# Changing a minibinder against UDP-N-acetylglucosamine kinase

Target, UDP-N-acetylglucosamine kinase from Bacillales (possibly one domain): MHKHTPEMYMFAGNNGSGKSTLRSLIIDKVGIPINIDPDAIALRLDPGNPEAKRITAGREVIRTVNEYLKQGKNFSIETTFSGNNAIRQIKKAKKLGYVVTLIYVVLRKVDQNIKRVAMRVENGGHPIPTEDIVRRNVTSFRTFMSMLIW

Starting binder: MEPEQLSFEEAMEKFEKAKHTGEPITVVHFDPPPAIYFATDDEGAIEEVAETVLRLRRRREEEEEEEQ

All structures and shifts in binding are computed predictions, untested by measurement.

## Glu47Tyr and Ala50Gln

Problem: The starting binder is the first reference. How does it take these changes in its second helix?

Solution: Computed binding goes down, so the reference stays. Binder Glu47 only grazes target Leu25, while Ala50 rests against target Leu25 and Ile26. The mutant has no reliable pose. Polar glutamine may suit that greasy patch poorly, but either change could be responsible.

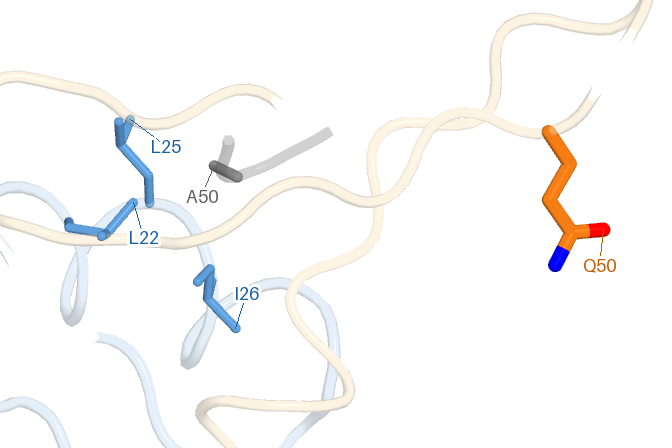
Ala50Gln overlaid on the reference pose, with the old side chain gray, the new one orange and target Leu22, Leu25 and Ile26 blue. Here and below, any dashes link polar atoms that lie close in one sampled model; the text counts only contacts that most of the models share.

## Glu43Asp

Problem: What does shortening this acid in the second helix do?

Solution: Computed binding holds about level, and the reference stands. Binder Glu43 has no steady contact to lose and aspartate keeps its charge, although the mutant's placement is uncertain.

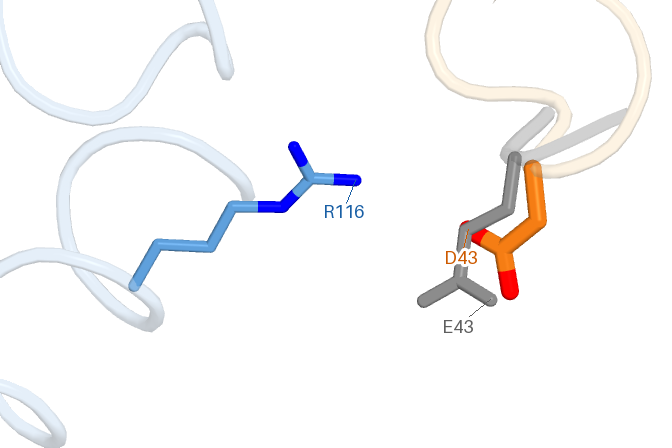
Glu43Asp with target Arg116.

## Ala50Val and Arg60Tyr

Problem: How do valine and tyrosine fare in the second helix?

Solution: The pair lowers computed binding and is dropped. Binder Arg60 forms a salt bridge with target Glu7 and leans on Val99; tyrosine cannot supply that charge. Valine might also crowd target Leu25 and Ile26, but no dependable pose emerges to show it.

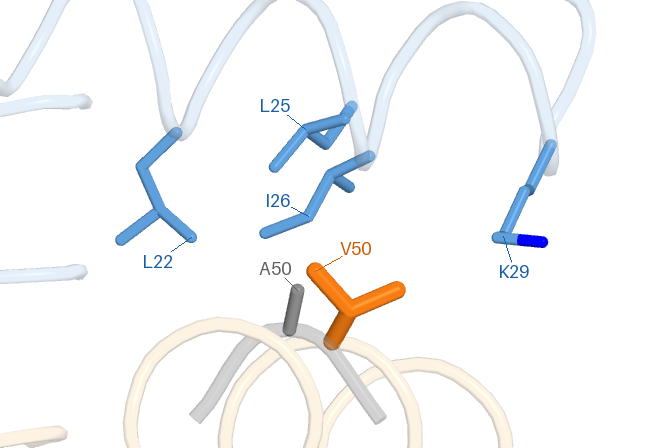
Ala50Val with target Leu22, Leu25, Ile26 and Lys29.

## Asp42Ala

Problem: What follows from removing this charge early in the second helix?

Solution: Computed binding goes up, and the mutant becomes the reference. Binder Asp42 has no stable partner, and alanine merely brushes target Arg108, which explains little. Elsewhere, binder Glu16 and Lys19 gain contact with target Phe141 and Val106, and Ala35 adds a backbone hydrogen bond to target Val100. The binder may be settling differently.

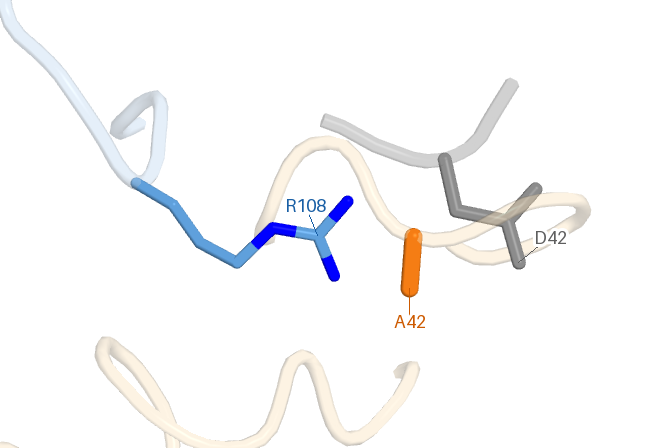
Asp42Ala with target Arg108.

## Tyr37Trp and Ile46Trp

Problem: What do tryptophans do in the second strand and second helix?

Solution: Computed binding falls steeply, and neither is kept. Binder Tyr37 lies against target Thr101 and Ile103, its backbone bonded to Leu102 and Tyr104, while binder Ile46 meets target Leu22. The mutant cannot be placed reliably; either bulky ring may overfill its site.

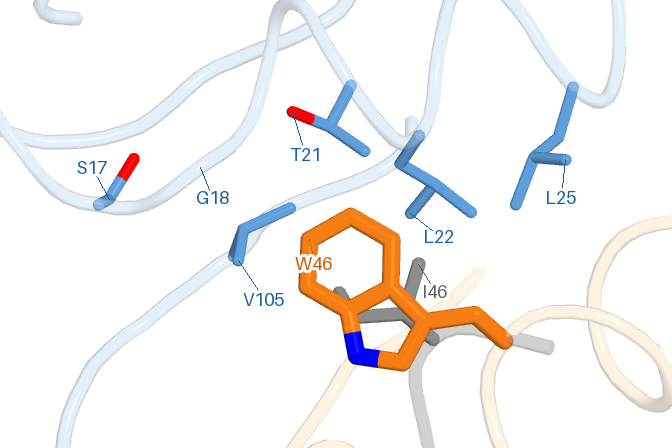
Ile46Trp with target Ser17, Gly18, Thr21, Leu22, Leu25 and Val105.

## Arg57Glu

Problem: What happens when this charge in the second helix is reversed?

Solution: Computed binding goes far down, leaving the reference in place. Binder Arg57 makes a salt bridge to target Glu7, hydrogen-bonds to Tyr9 and touches Val30. The mutant's pose is unresolved, but glutamate probably turns attraction to Glu7 into repulsion.

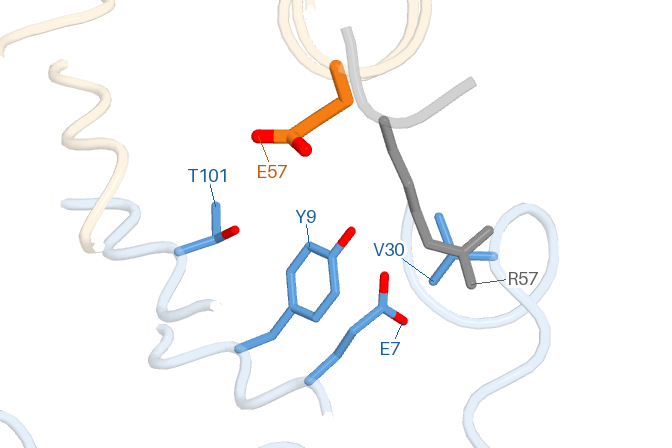
Arg57Glu with target Glu7, Tyr9, Val30 and Thr101.

## Met12Ile, Ile36Val and Tyr37His

Problem: How do these changes in the first helix and second strand combine?

Solution: Down goes computed binding, and all are discarded. Binder Met12 touches target Met145, Ile36 nestles against target Leu102, Phe144 and Met147, and Tyr37 covers target Thr101 and Ile103. Shorter side chains may fill these sites less well, though the mutant gives no trustworthy pose.

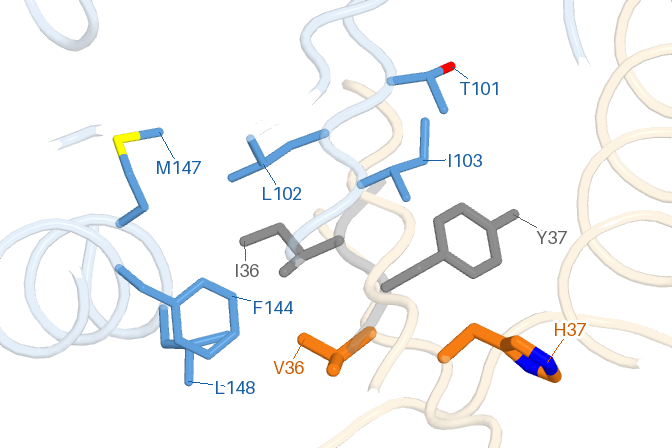
Tyr37His and Ile36Val with target Thr101, Leu102, Ile103, Phe144, Met147 and Leu148.

## Val49Trp

Problem: What does a larger side chain do midway along the second helix?

Solution: Computed binding drops sharply, so valine stays. Binder Val49 only just reaches target Ile103, yet light contact need not mean spare room. Tryptophan leaves the pose uncertain, perhaps because it wedges the helix away.

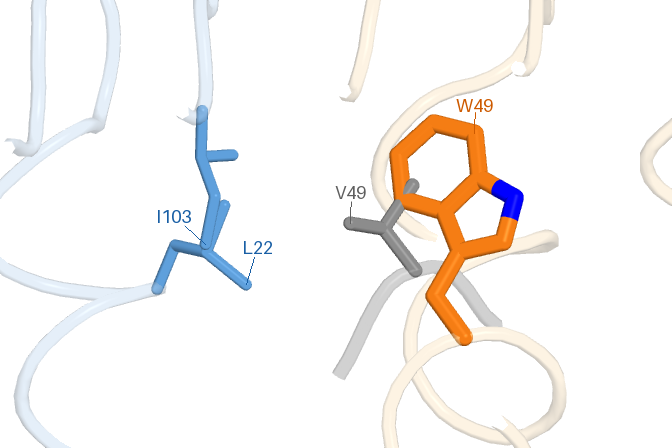
Val49Trp overlaid on the reference pose, with target Leu22 and Ile103.

## Phe30Trp, Leu54Lys and Arg60Leu

Problem: How does the binder respond to these changes in its first strand and second helix?

Solution: A large fall in computed binding rules the set out. Binder Phe30 contacts target Leu148, Leu54 lies on target Ile26 and Lys29, and Arg60 pairs with target Glu7. No firm pose results. Losing that salt bridge or placing lysine beside target Lys29 could each hurt.

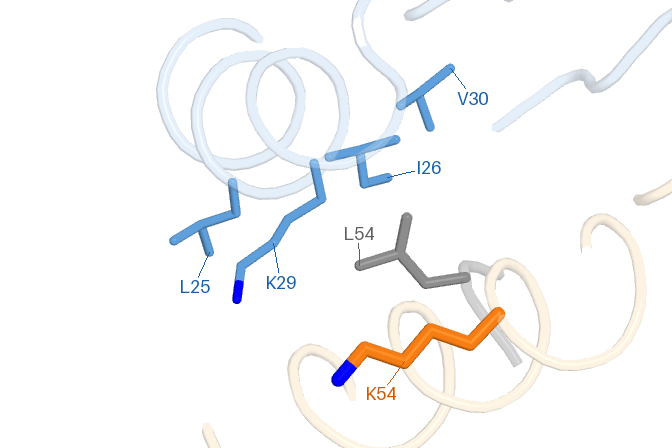
Leu54Lys overlaid on the reference pose, with target Leu25, Ile26, Lys29 and Val30.

## Thr21Tyr, Phe30Tyr and Ala50Val

Problem: What comes of enlarging residues in both helices and the first strand?

Solution: Computed binding declines, and the reference remains. Binder Thr21 skims target Arg108, Phe30 meets target Leu148, and Ala50 faces target Leu25 and Ile26. The mutant's placement is unclear. Every mutant enlarging Ala50 has lost ground, hinting at tight space, but each carries other changes.

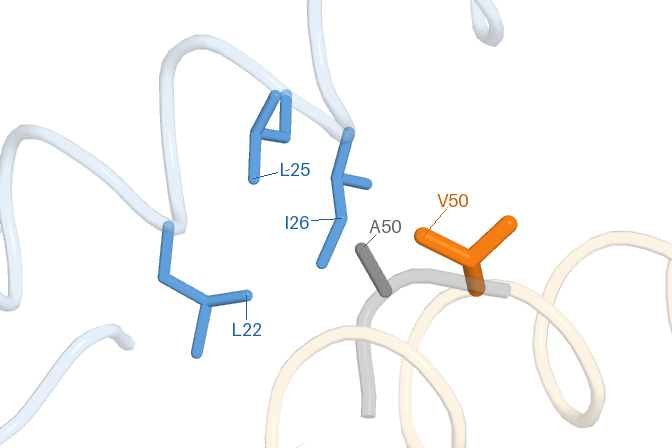
Ala50Val overlaid on the reference pose, with target Leu22, Leu25 and Ile26.

## Ala35Thr, Ala39Val and Glu61Arg

Problem: What do branched residues in the second strand do alongside a charge reversal in the second helix?

Solution: Computed binding goes far up, and all three enter the reference. Binder Glu61 sits near the like-charged target Glu7, whereas Arg61 forms a salt bridge with it and hydrogen-bonds to target His4. Binder positions 35 and 39 keep their backbone bonds, to target Val100 and Leu102 and to Tyr104 and Val106 respectively. Threonine and valine favor strands, so better charge pairing and a steadier strand may both contribute.

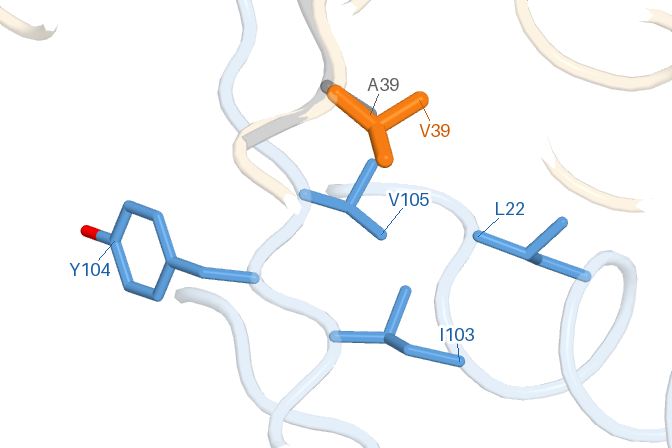
Ala39Val with target Leu22, Ile103, Tyr104 and Val105.

## Pro34Phe and Tyr37Phe

Problem: How do two phenylalanines fare in the second strand?

Solution: The pair raises computed binding and joins the reference. Binder Pro34 touches only target Val100, while Phe34 also reaches Ile90, Lys94, Leu102 and Met147, plausibly burying more nonpolar surface. Binder Phe37 retains tyrosine's contacts, and Pro33 gains a backbone bond to target Val100. This mutant alone cannot divide the credit.

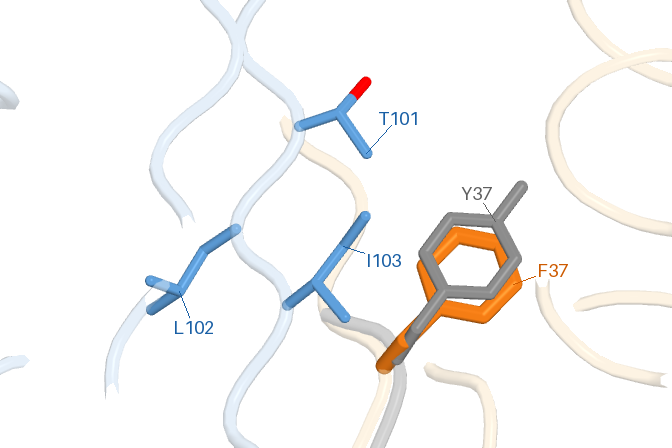
Tyr37Phe with target Thr101, Leu102 and Ile103.

## Val39Gln

Problem: What does a longer, polar residue do in the second strand?

Solution: Computed binding goes down, and valine is retained. Binder Gln39 preserves the backbone bonds to target Tyr104 and Val106 and even adds contact with Val105. The contacts do not explain the loss; valine's stronger preference for strands might.

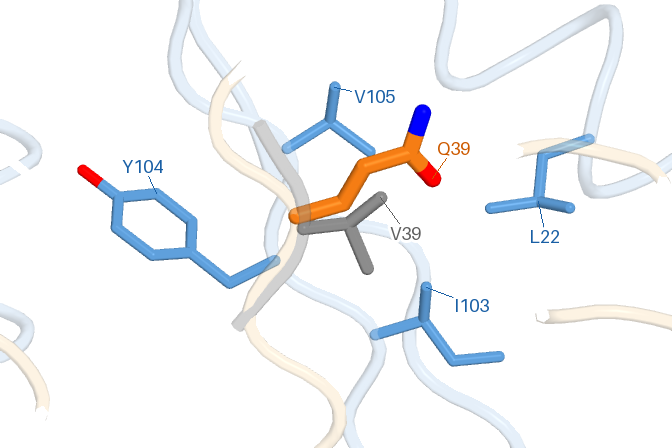
Val39Gln with target Leu22, Ile103, Tyr104 and Val105.

## Asp31Trp

Problem: What happens with an aromatic residue in the loop between the binder's strands?

Solution: Computed binding plunges, so aspartate stays. Binder Asp31 forms a salt bridge with target Lys94, while tryptophan finds no lasting partner. Losing the charge pair, or disturbing the loop, probably accounts for it.

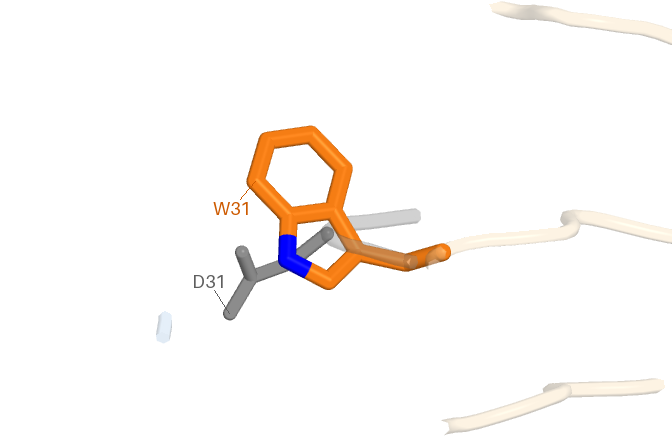
Asp31Trp, with the reference binder overlaid on the new pose and no target residue near enough to draw.

## Pro33Gly

Problem: What does trading rigidity for flexibility do in the same loop?

Solution: Computed binding rises, making this mutant the reference. Binder Gly33 gives up proline's contact with target Val99 but keeps the backbone bond to Val100. Elsewhere, binder Ala42 gains target Gly18, while Phe30 loses target Leu148 and Arg61 its hydrogen bond to target His4. The contacts offer no clear reason; a freer loop may let the strand seat better.

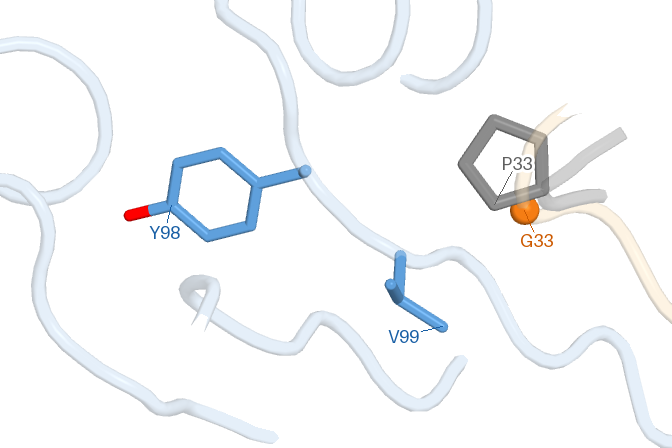
Pro33Gly with target Tyr98 and Val99.

## Thr21Glu, Ile36Ser and Glu64Thr

Problem: How do these polar replacements across both helices and the second strand fare?

Solution: Computed binding sinks a long way, and none is adopted. Binder Ser36 still touches target Leu102 but loses isoleucine's contact with Phe144. Binder Thr64 lacks glutamate's hydrogen bonds to target His4 and Thr5, and Glu21 loses a faint touch on target Arg108. The first two losses seem likelier causes, though neither is isolated.

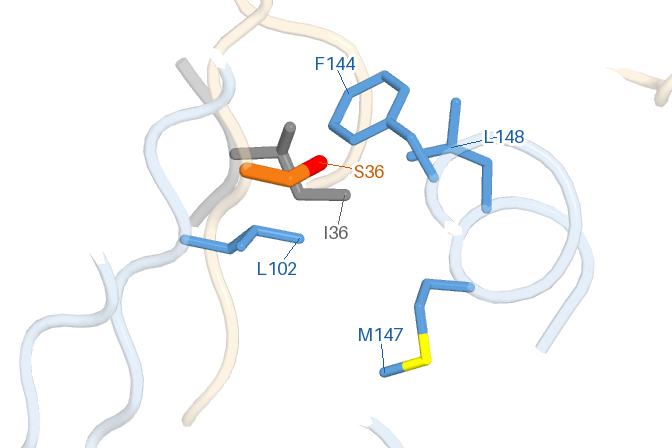
Ile36Ser with target Leu102, Phe144, Met147 and Leu148.

## Phe37Tyr

Problem: What does restoring this hydroxyl in the second strand do?

Solution: Computed binding goes far down, so phenylalanine stays. Both binder rings touch target Thr101 and Ile103 and keep the same backbone bonds, although the first helix's contacts shift. The local contacts leave the loss unexplained, but burying an unpaired hydroxyl could be costly. This reversal suggests that Tyr37Phe contributed to the earlier gain.

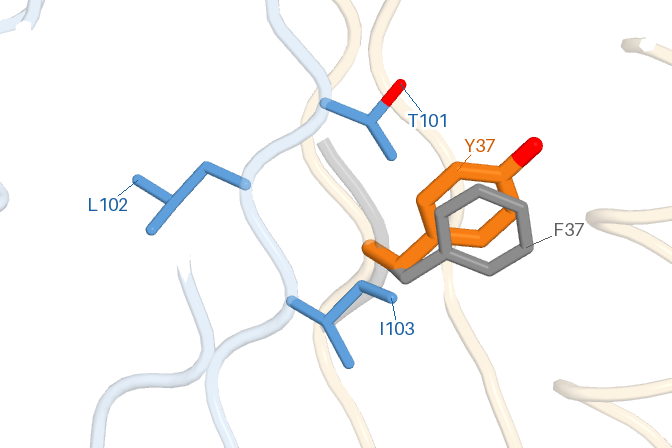
Phe37Tyr with target Thr101, Leu102 and Ile103.

## What this target wants

The best design is the Pro33Gly mutant, which also carries Pro34Phe, Ala35Thr, Tyr37Phe, Ala39Val, Asp42Ala and Glu61Arg. Its computed binding is far above the start's, and its interface is confidently predicted.

Final binder: MEPEQLSFEEAMEKFEKAKHTGEPITVVHFDPGFTIFFVTDAEGAIEEVAETVLRLRRRRREEEEEEQ

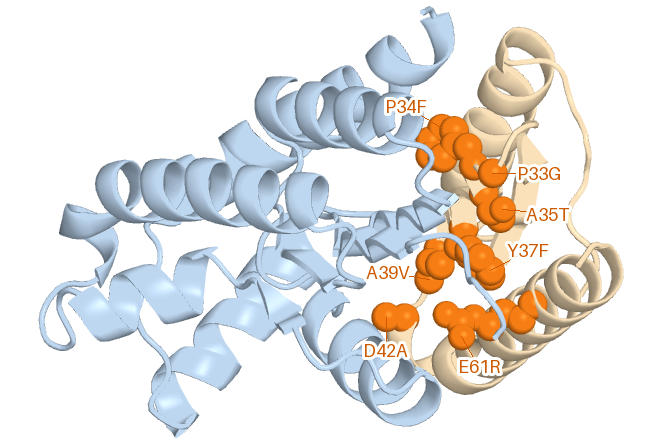
The final complex, with the target pale blue, the binder pale orange and side chains differing from the start as orange spheres.

The predictions favor a binder strand paired with target Val100 to Val106, entered through Gly33 and carrying branched Thr35 and Val39. Nonpolar Phe34, Ile36, Phe37 and Phe38 cover the target's strand and neighboring helices. Binder Phe8, Met12 and Phe15 add packing around target Phe144, Met145 and Leu148.

In the binder's second helix, they favor compact nonpolar residues at 42, 46, 49, 50, 53 and 54, facing the target from Gly18 to Val30. Farther along, positive Arg57, Arg60 and Arg61 surround target Glu7, and binder Glu64 hydrogen-bonds to target His4 and Thr5.

The predictions disfavor an acid at binder position 57, tryptophan at 31 or 49, tyrosine at 37 and glutamine at 39. Enlarging 46 or 50, shrinking 36 and removing the charge at 60 also look unfavorable, though these appear only alongside other changes.